A binder at this site has to fit a concave surface lined with aliphatic and aromatic side chains while also accommodating the acidic and basic residues around it. The target is the bacterial outer-membrane lipoprotein carrier protein, and the binder is a 126-residue nanobody. All structures and binding effects described here are computed, not measured.

Target sequence: MLPALVSLVLPAEIRGTEAPPLEKLLADMQERYEKTGALKGHFIQEVTVKGSKKVEREEGTVYFRNPGRMAWHYEKPKAKKLIIGPKTSWLYVPEDHAVYVQNAESLLKSRLTMRFFTGLGKLREDFQVEYAKPNAVDKDGNPLLVLTPRDPGLGVSRLYLTIGKEDLQVHEVRFTDSYGNLTRVAFRDLKENVAIPDRTFSFRPPKGVEVLHLP

Starting nanobody: QVQLVESGGGLVQAGDSLRLSCAASGRTSGIYAMAWFRQAPGKEREFVAAIRWKDGTTYYADSVRGRFTISKDNAKNTVNLRMNSLKSEDTAIYYCAAMIFGFGGFPSDPDSYNYWGQGTQVTVSS

The predicted pose of the binder on its target:
């Protein structure tokens, strides 16, 4: 009589949810990034203030183009656009009838999470990367990464990522600021290599919009 | 342009209270957050407290939590810092700052702030 039923049940190792070696995952993500010239999706941004049950939620459409270009079209609850081109960034606030303009490099110098989104192909230059503990994957088998900034002065101790197991794109970023507020950015309906016009990553002010250059 | 003017600094004794004010003028409708930083002689500028303009969410450095209170007055476009139980190590020039662009910015990072006041001296003697 074979106790093979116990041997055939290797359930912990045969769940199809084990994480690959970290260096392989990072290499595969880099290869996917290099093959992905542009990315479009829906985003959800939520901020949970420490000690409060209120969650501030914003959502809209986001566009990425390598290298370093992105456009965030906030649609709900109120419209605004954050656009980062190769040299210039724009924050368009229709409610103010204004656009705030800043040099893109100056914006990215202090904005670690923005650098993260613009530098996805070079994560290890700005971050030490490891699998989350105790579980390297979520319940659906998506890898869970922890990124520690190499520059400790940027106000964020860690970023927590969920990576899509099949598309190798970032599906979610979470971080807690030094005061305990949790920010979550989740992406949905990601579409790779869609046609995105170059003008998406720049901004021409409509008539009546004041241009305010930030120092 | 946004102009920030601090007031309320001075010389006080350890244990005293003091209230700083920062008045914002000019194009203020886009302010996302305002903050206080301080710089003691021979030290780097350090974060003290910040307040998000829209919802009043407050942030404090550990060194001042429980002693200092940041608040805002929307009608006057001012932000205030009530400083209780002052210590000699609170001696510094206190600067008001304003952040226009909130996404990716952090309250404790001075590079996240676009506009700065000239500062007001606070001196705490033993």
């Amino acid at each position: 009589m074979l106790p093979a039923l116990v041997s055939l049940v290797l359930p912990a190792e045969i769940r199809g949810t084990e994480a690959p070696p970290l260096e392989k995952l990072l290499a595969d993500m880099q290869e996917r990034y290099e093959k992905t010239g542009a990315l479009k999706g829906h985003f959800i941004q939520e901020v949970t203030v420490k000690g409060s049950k209120k969650v501030e939620r914003e959502e809209g459409t986001v566009y990425f183009r390598n290298p370093g270009r992105m456009a965030w079209h906030y649609e709900k609850p109120k419209a605004k656009k954050l656009i980062i081109g190769p040299k210039t960034s724009w924050l368009y606030v229709p409610e103010d009838h204004a656009v705030y303009v800043q040099n893109a490099e100056s914006l990215l110098k202090s904005r670690l999470t923005m650098r993260f989104f613009t530098g996805l192909g070079k994560l290890r230059e700005d971050f030490q990367v490891e699998y989350a503990k105790p579980n390297a994957v979520d319940k659906d088998g998506n890898p869970l990464l922890v990124l520690t900034p190499r520059d400790p002065g940027l106000g964020v101790s860690r970023l927590y990522l969920t990576i899509g197991k099949e598309d190798l794109q970032v599906h979610e970023v979470r971080f807690t600021d030094s005061y305990g507020n949790l920010t979550r950015v989740a992406f949905r309906d990601l579409k790779e290599n869609v046609a995105i016009p170059d003008r998406t990553f720049s901004f021409r002010p409509p008539k009546g919009v004041e241009v305010l250059h930030l120092p | 342009q946004v102009q920030l003017v601090e007031s309320g600094g001075g010389l006080v004794q350890a244990g005293d209270s003091l209230r700083l004010s920062c008045a914002a003028s000019g194009r203020t409708s886009g302010i996302y957050a305002m903050a206080w930083f301080r710089q003691a002689p021979g030290k780097e500028r350090e974060f003290v407290a910040a307040i998000r303009w829209k919802d009043g969410t407050t942030y404090y450095a550990d060194s001042v939590r429980g002693r200092f209170t940041i608040s805002k007055d929307n009608a006057k476009n001012t932000v205030n810092l009530r400083m209780n139980s002052l210590k000699s190590e609170d001696t510094a020039i206190y600067y008001c700052a304003a952040m226009i662009f909130g996404f990716g910015g952090f309250p404790s990072d001075p590079d996240s702030y676009n506009y700065w006041g000239q500062g007001t001296q606070v001196t705490v003697s033993s």

Residues are numbered sequentially along each chain, not by an antibody scheme. At the start, the binder's CDR3 loop sets Phe101, Phe103 and Phe106 against the hydrophobic lining, while CDR1 and CDR2 pair arginines with target glutamates.

## Variant 1: positions 54 and 100

Given lysine 54 to proline in CDR2 and isoleucine 100 to leucine in CDR3, predicted binding drops. Originally, Lys54 grazes target Glu56, and Ile100 rests against target Tyr100 and Leu214. The variant cannot be placed reliably, so contacts do not reveal which edit is responsible.

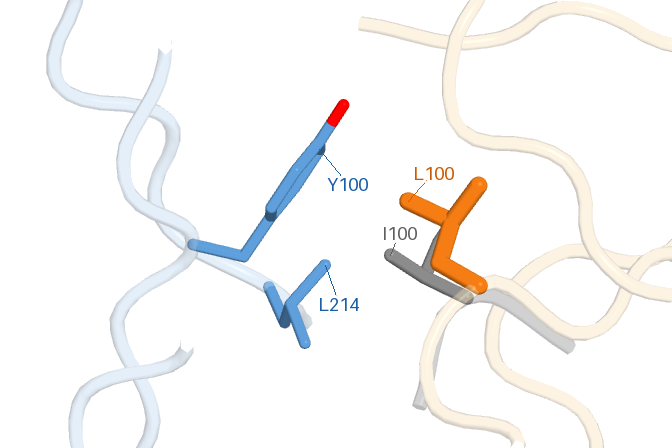
Isoleucine 100 to leucine, with the old side chain gray, the new one orange, and target Tyr100 and Leu214 blue. In every panel, a dashed line is a polar contact in that particular model; only those that persist from model to model count as bonds in the text.

## Variant 2: positions 57, 100 and 101

Modeling suggests that with threonine 57 to methionine in CDR2, plus isoleucine 100 to threonine and phenylalanine 101 to tyrosine in CDR3, the binder retains its affinity. Tyr101 keeps the ring's contacts and adds hydrogen bonds to the target's Ser89 and Tyr100 backbone. However, Met57 gives up packing against target Val49, and Thr100 against target Tyr100. Gains and losses may cancel, and the edits are not kept.

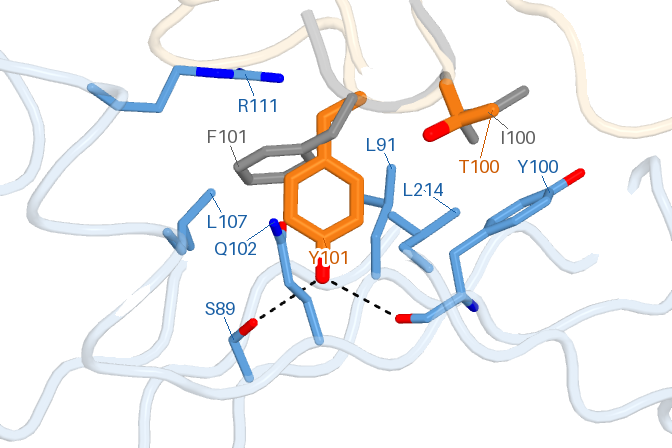
Phenylalanine 101 to tyrosine and isoleucine 100 to threonine, with target Ser89, Leu91, Tyr100 and Leu214.

## Variant 3: positions 104 and 114

Per the model, glycine 104 to glutamine with asparagine 114 to isoleucine, both in CDR3, probably lowers affinity. Gly104 skims target residues 110 to 113, and Asn114 lies against target Leu214. No dependable pose emerges for the variant, so a shortage of room at position 104 is only a possibility.

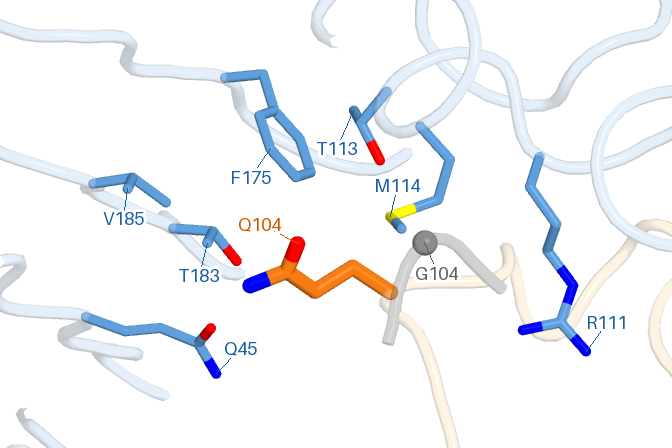
Glycine 104 to glutamine, overlaid on the earlier pose, with target Gln45, Thr113, Met114 and Phe175.

## Variant 4: positions 29 and 52

Serine 29 to tyrosine in CDR1 with arginine 52 to asparagine in CDR2 is predicted to be affinity-neutral. Where serine made only glancing contact, Tyr29 meets target Asp96 and Leu212 and hydrogen-bonds to target Glu210. Asn52, being uncharged, forfeits the salt bridge to target Glu56, which may offset that gain. Neither edit is carried forward.

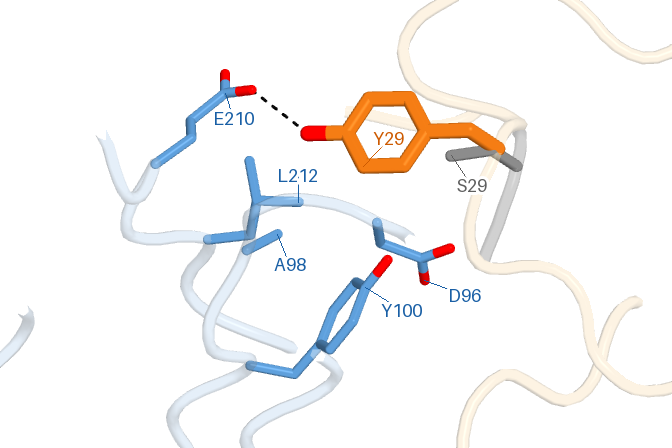
Serine 29 to tyrosine, with target Asp96, Glu210 and Leu212.

## Variant 5: positions 27, 104 and 105

Arginine 27 to methionine in CDR1, with glycine 104 to tyrosine and glycine 105 to glutamate in CDR3, weakens computed binding. Methionine cannot reproduce Arg27's salt bridge to target Glu210, and two glycines beside target Arg111 acquire sizable side chains. Either change could hurt, but the variant's placement is too uncertain to tell.

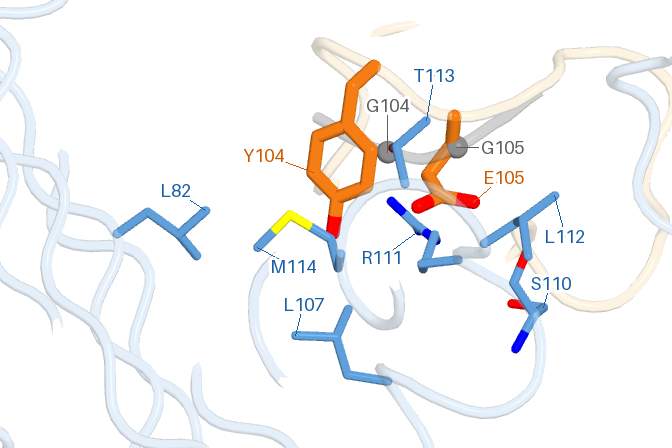
Glycine 104 to tyrosine and glycine 105 to glutamate, overlaid on the earlier pose, with target Ser110 through Met114.

## Variant 6: positions 29, 106 and 111

The binder bearing serine 29 to histidine, plus phenylalanine 106 to tryptophan and aspartate 111 to histidine in CDR3, is predicted to perform like the best design so far. Trp106 keeps the same target partners, Val156, Phe175 and Asp177, suggesting room for a larger ring. His111 still leans on target Ser110 but loses the backbone hydrogen bond, and His29 only brushes target Asp96. The starting design stays.

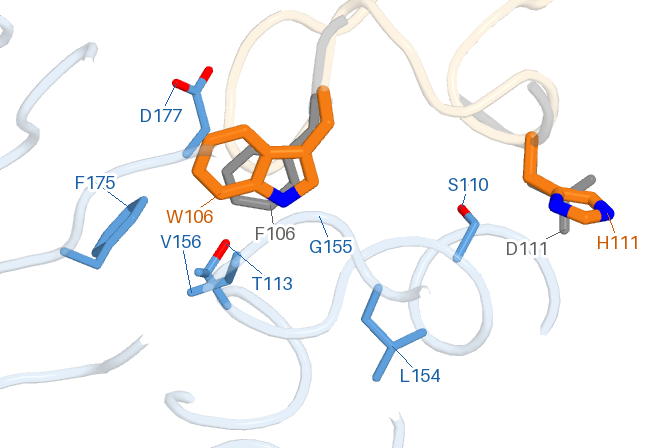
Phenylalanine 106 to tryptophan and aspartate 111 to histidine, with target Ser110, Val156, Phe175 and Asp177.

## Variant 7: positions 54, 103 and 104

Given lysine 54 to arginine, phenylalanine 103 to tryptophan and glycine 104 to arginine, modeled binding drops. Phe103 normally nestles against target Gln45, Leu82 and Met114, and enlarging both it and its neighbor may crowd CDR3. There is no trustworthy pose to confirm this. Variants 3 and 5 also replace Gly104 and lack a reliable pose, though that edit is never isolated.

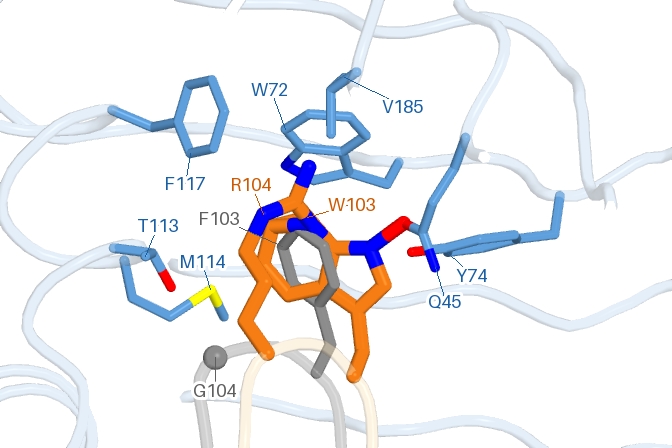
Phenylalanine 103 to tryptophan and glycine 104 to arginine, with target Trp72, Tyr74, Met114 and Phe117.

## Variant 8: positions 108 and 109

Modeling suggests that after serine 108 to proline and aspartate 109 to serine in CDR3, affinity is about the same. Pro108 turns a light touch into packing against target Gly155 and Tyr179, while position 109 loses its faint contacts. Binder Phe106 also parts from target Phe175, possibly cancelling the gain. The pair is not retained.

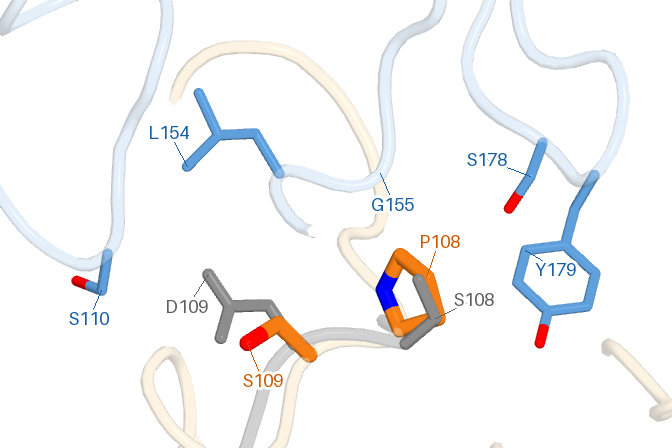
Serine 108 to proline and aspartate 109 to serine, with target Leu154, Gly155 and Tyr179.

## Variant 9: positions 107 and 109

Per the model, proline 107 to threonine with aspartate 109 to threonine, both in CDR3, probably boosts affinity. Pro107 has no stable partner, and Thr107 only grazes target Asp177 and Asn181. Thr109 loses the aspartate's slight contact with target Ser110 and Leu154. These contacts do not explain the gain, although removing proline may let the loop settle differently. This becomes the best design so far.

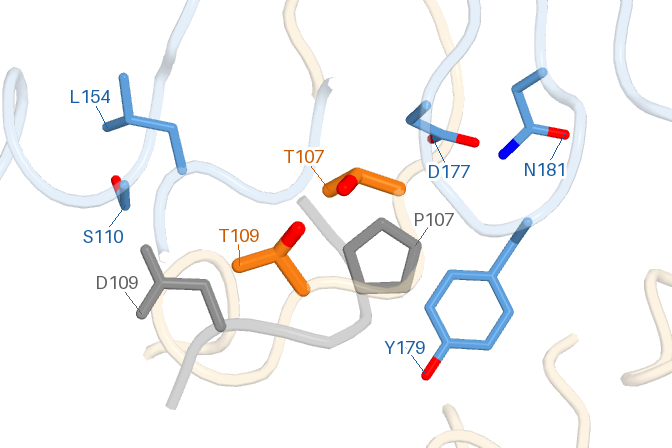
Proline 107 to threonine and aspartate 109 to threonine, with target Ser110, Leu154, Asp177 and Asn181.

## Variant 10: positions 52, 107 and 114

The combination of arginine 52 to lysine, threonine 107 to tyrosine and asparagine 114 to aspartate is computed to be affinity-enhancing. Lys52 preserves the salt bridge to target Glu56, and the longer Tyr107 reaches the same glutamate, packing against it and forming a hydrogen bond. Asp114 stays against target Leu214 and adds a salt bridge to target Arg111. These polar pairings plausibly outweigh the backbone hydrogen bond that binder Phe101 loses to that arginine. All three edits are carried forward.

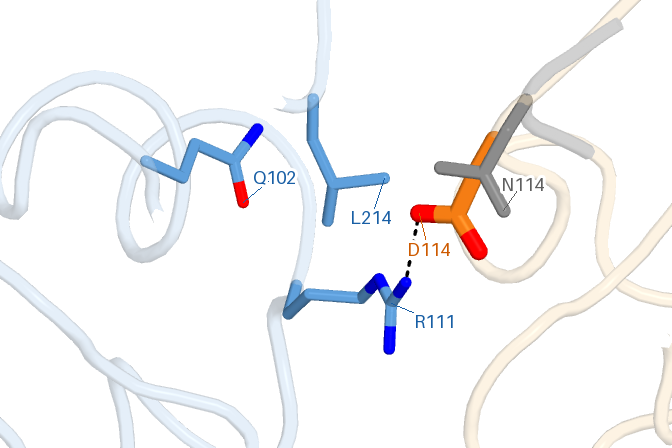
Asparagine 114 to aspartate, with target Gln102, Arg111 and Leu214.

## Variant 11: positions 55 and 59

Aspartate 55 to glycine with tyrosine 59 to proline, both in CDR2, strengthens predicted binding. Gly55 gives up a marginal contact with target Lys54. Pro59 remains against target Val49 but cannot make tyrosine's hydrogen bond to target Glu56. Binder Thr57 now bonds to that glutamate instead, and binder framework residue Arg65 meets target Lys50. A reseated CDR2 may account for the gain, despite some lost CDR3 packing. Both edits join the best design so far.

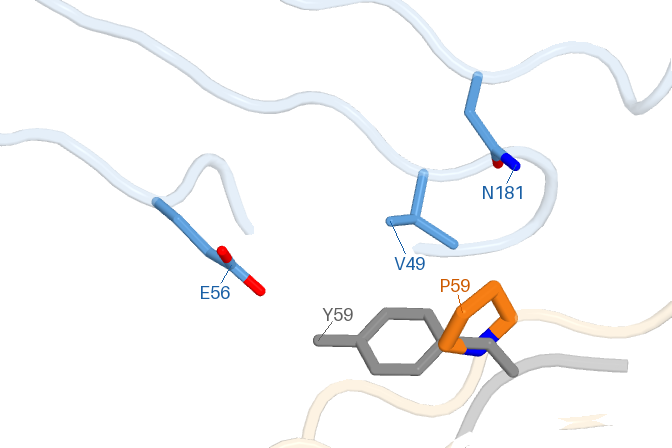
Tyrosine 59 to proline, with target Val49, Glu56 and Asn181.

## Variant 12: positions 59 and 101

The binder bearing proline 59 to tyrosine and phenylalanine 101 to tryptophan is predicted to fall far short of the best design so far. Tyr59 regains its hydrogen bond to target Glu56, while binder Thr57 loses its hold on that residue and on target Val49. Trp101 reaches target Ser89 and Trp90 but loses both packing and the backbone hydrogen bond with target Arg111, a bond present again in the parent design. Since tyrosine appears tolerated at 101, the larger indole may be too bulky, though the reversal at 59 may share the blame.

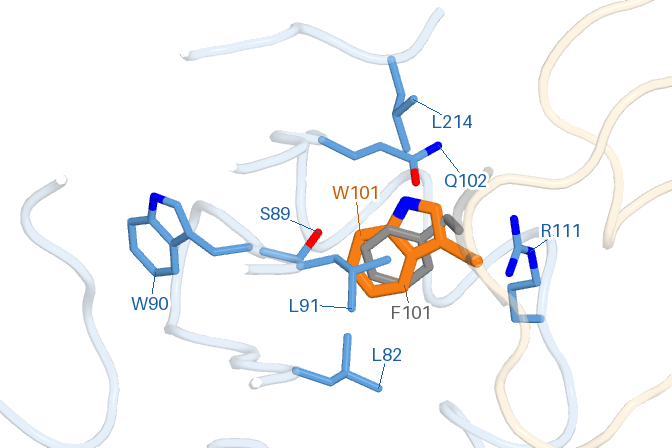
Phenylalanine 101 to tryptophan, with target Leu82, Ser89, Trp90, Leu91 and Arg111.

## Variant 13: positions 52 and 101

Given lysine 52 to histidine and phenylalanine 101 to valine, expected binding drops. The mostly neutral His52 touches target Glu56 without a salt bridge. Val101 retains target Leu82, Leu91 and Leu107 but no longer packs against target Arg111 or Leu214. Variant 4 loses the same salt bridge at no net cost, which hints that the missing ring matters here, although the backgrounds differ.

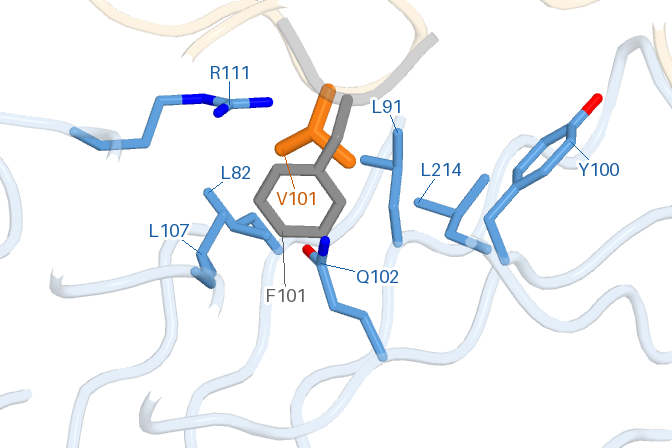
Phenylalanine 101 to valine, with target Leu82, Leu91, Leu107, Arg111 and Leu214.

## Variant 14: positions 29 and 103

Modeling suggests that with serine 29 to glutamate and phenylalanine 103 to isoleucine, the binder loses a great deal of affinity. Position 29 is peripheral before and after. Phe103 sits among target Trp72, Tyr74 and Phe117, whereas Ile103 leaves these aromatics and meets target Leu82, Leu107, Arg111 and Met114. The whole binder adopts a different pose, suggesting that the flat ring helps anchor it, though a contribution from Glu29 cannot be excluded.

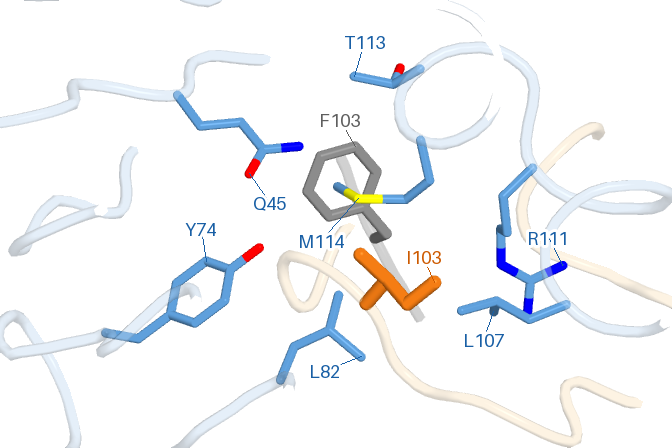
Phenylalanine 103 to isoleucine, with target Tyr74, Leu82, Leu107 and Met114.

## What the predictions favor

The best design overall is variant 11, predicted to bind far better than the start. It carries Lys52, Gly55, Pro59, Tyr107, Thr109 and Asp114.

Its sequence: QVQLVESGGGLVQAGDSLRLSCAASGRTSGIYAMAWFRQAPGKEREFVAAIKWKGGTTPYADSVRGRFTISKDNAKNTVNLRMNSLKSEDTAIYYCAAMIFGFGGFYSTPDSYDYWGQGTQVTVSS

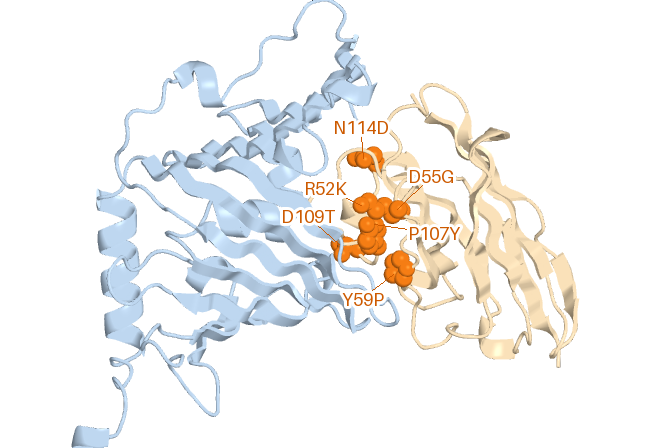
The whole complex, with the target pale blue, the binder pale orange, and side chains that differ from the start as orange spheres.

The predictions favor an aromatic CDR3 core. Binder position 101 suits a single six-membered ring among the target's leucines, 103 suits phenylalanine in the aromatic cluster, and 106 appears to accept phenylalanine or tryptophan.

Around that core, they favor matched polar partners: binder Lys52, Thr57 and Tyr107 at target Glu56, binder Asp114 at target Arg111, and binder Arg27 at target Glu210. Gly55 and Pro59 are favored as a pair in CDR2.

Because every variant combines edits, the cautions are inferences. The models argue against replacing binder Gly104, against tryptophan or valine at 101, and against tryptophan or isoleucine at 103. Every predicted gain leaves this core sequence intact and changes the residues around it.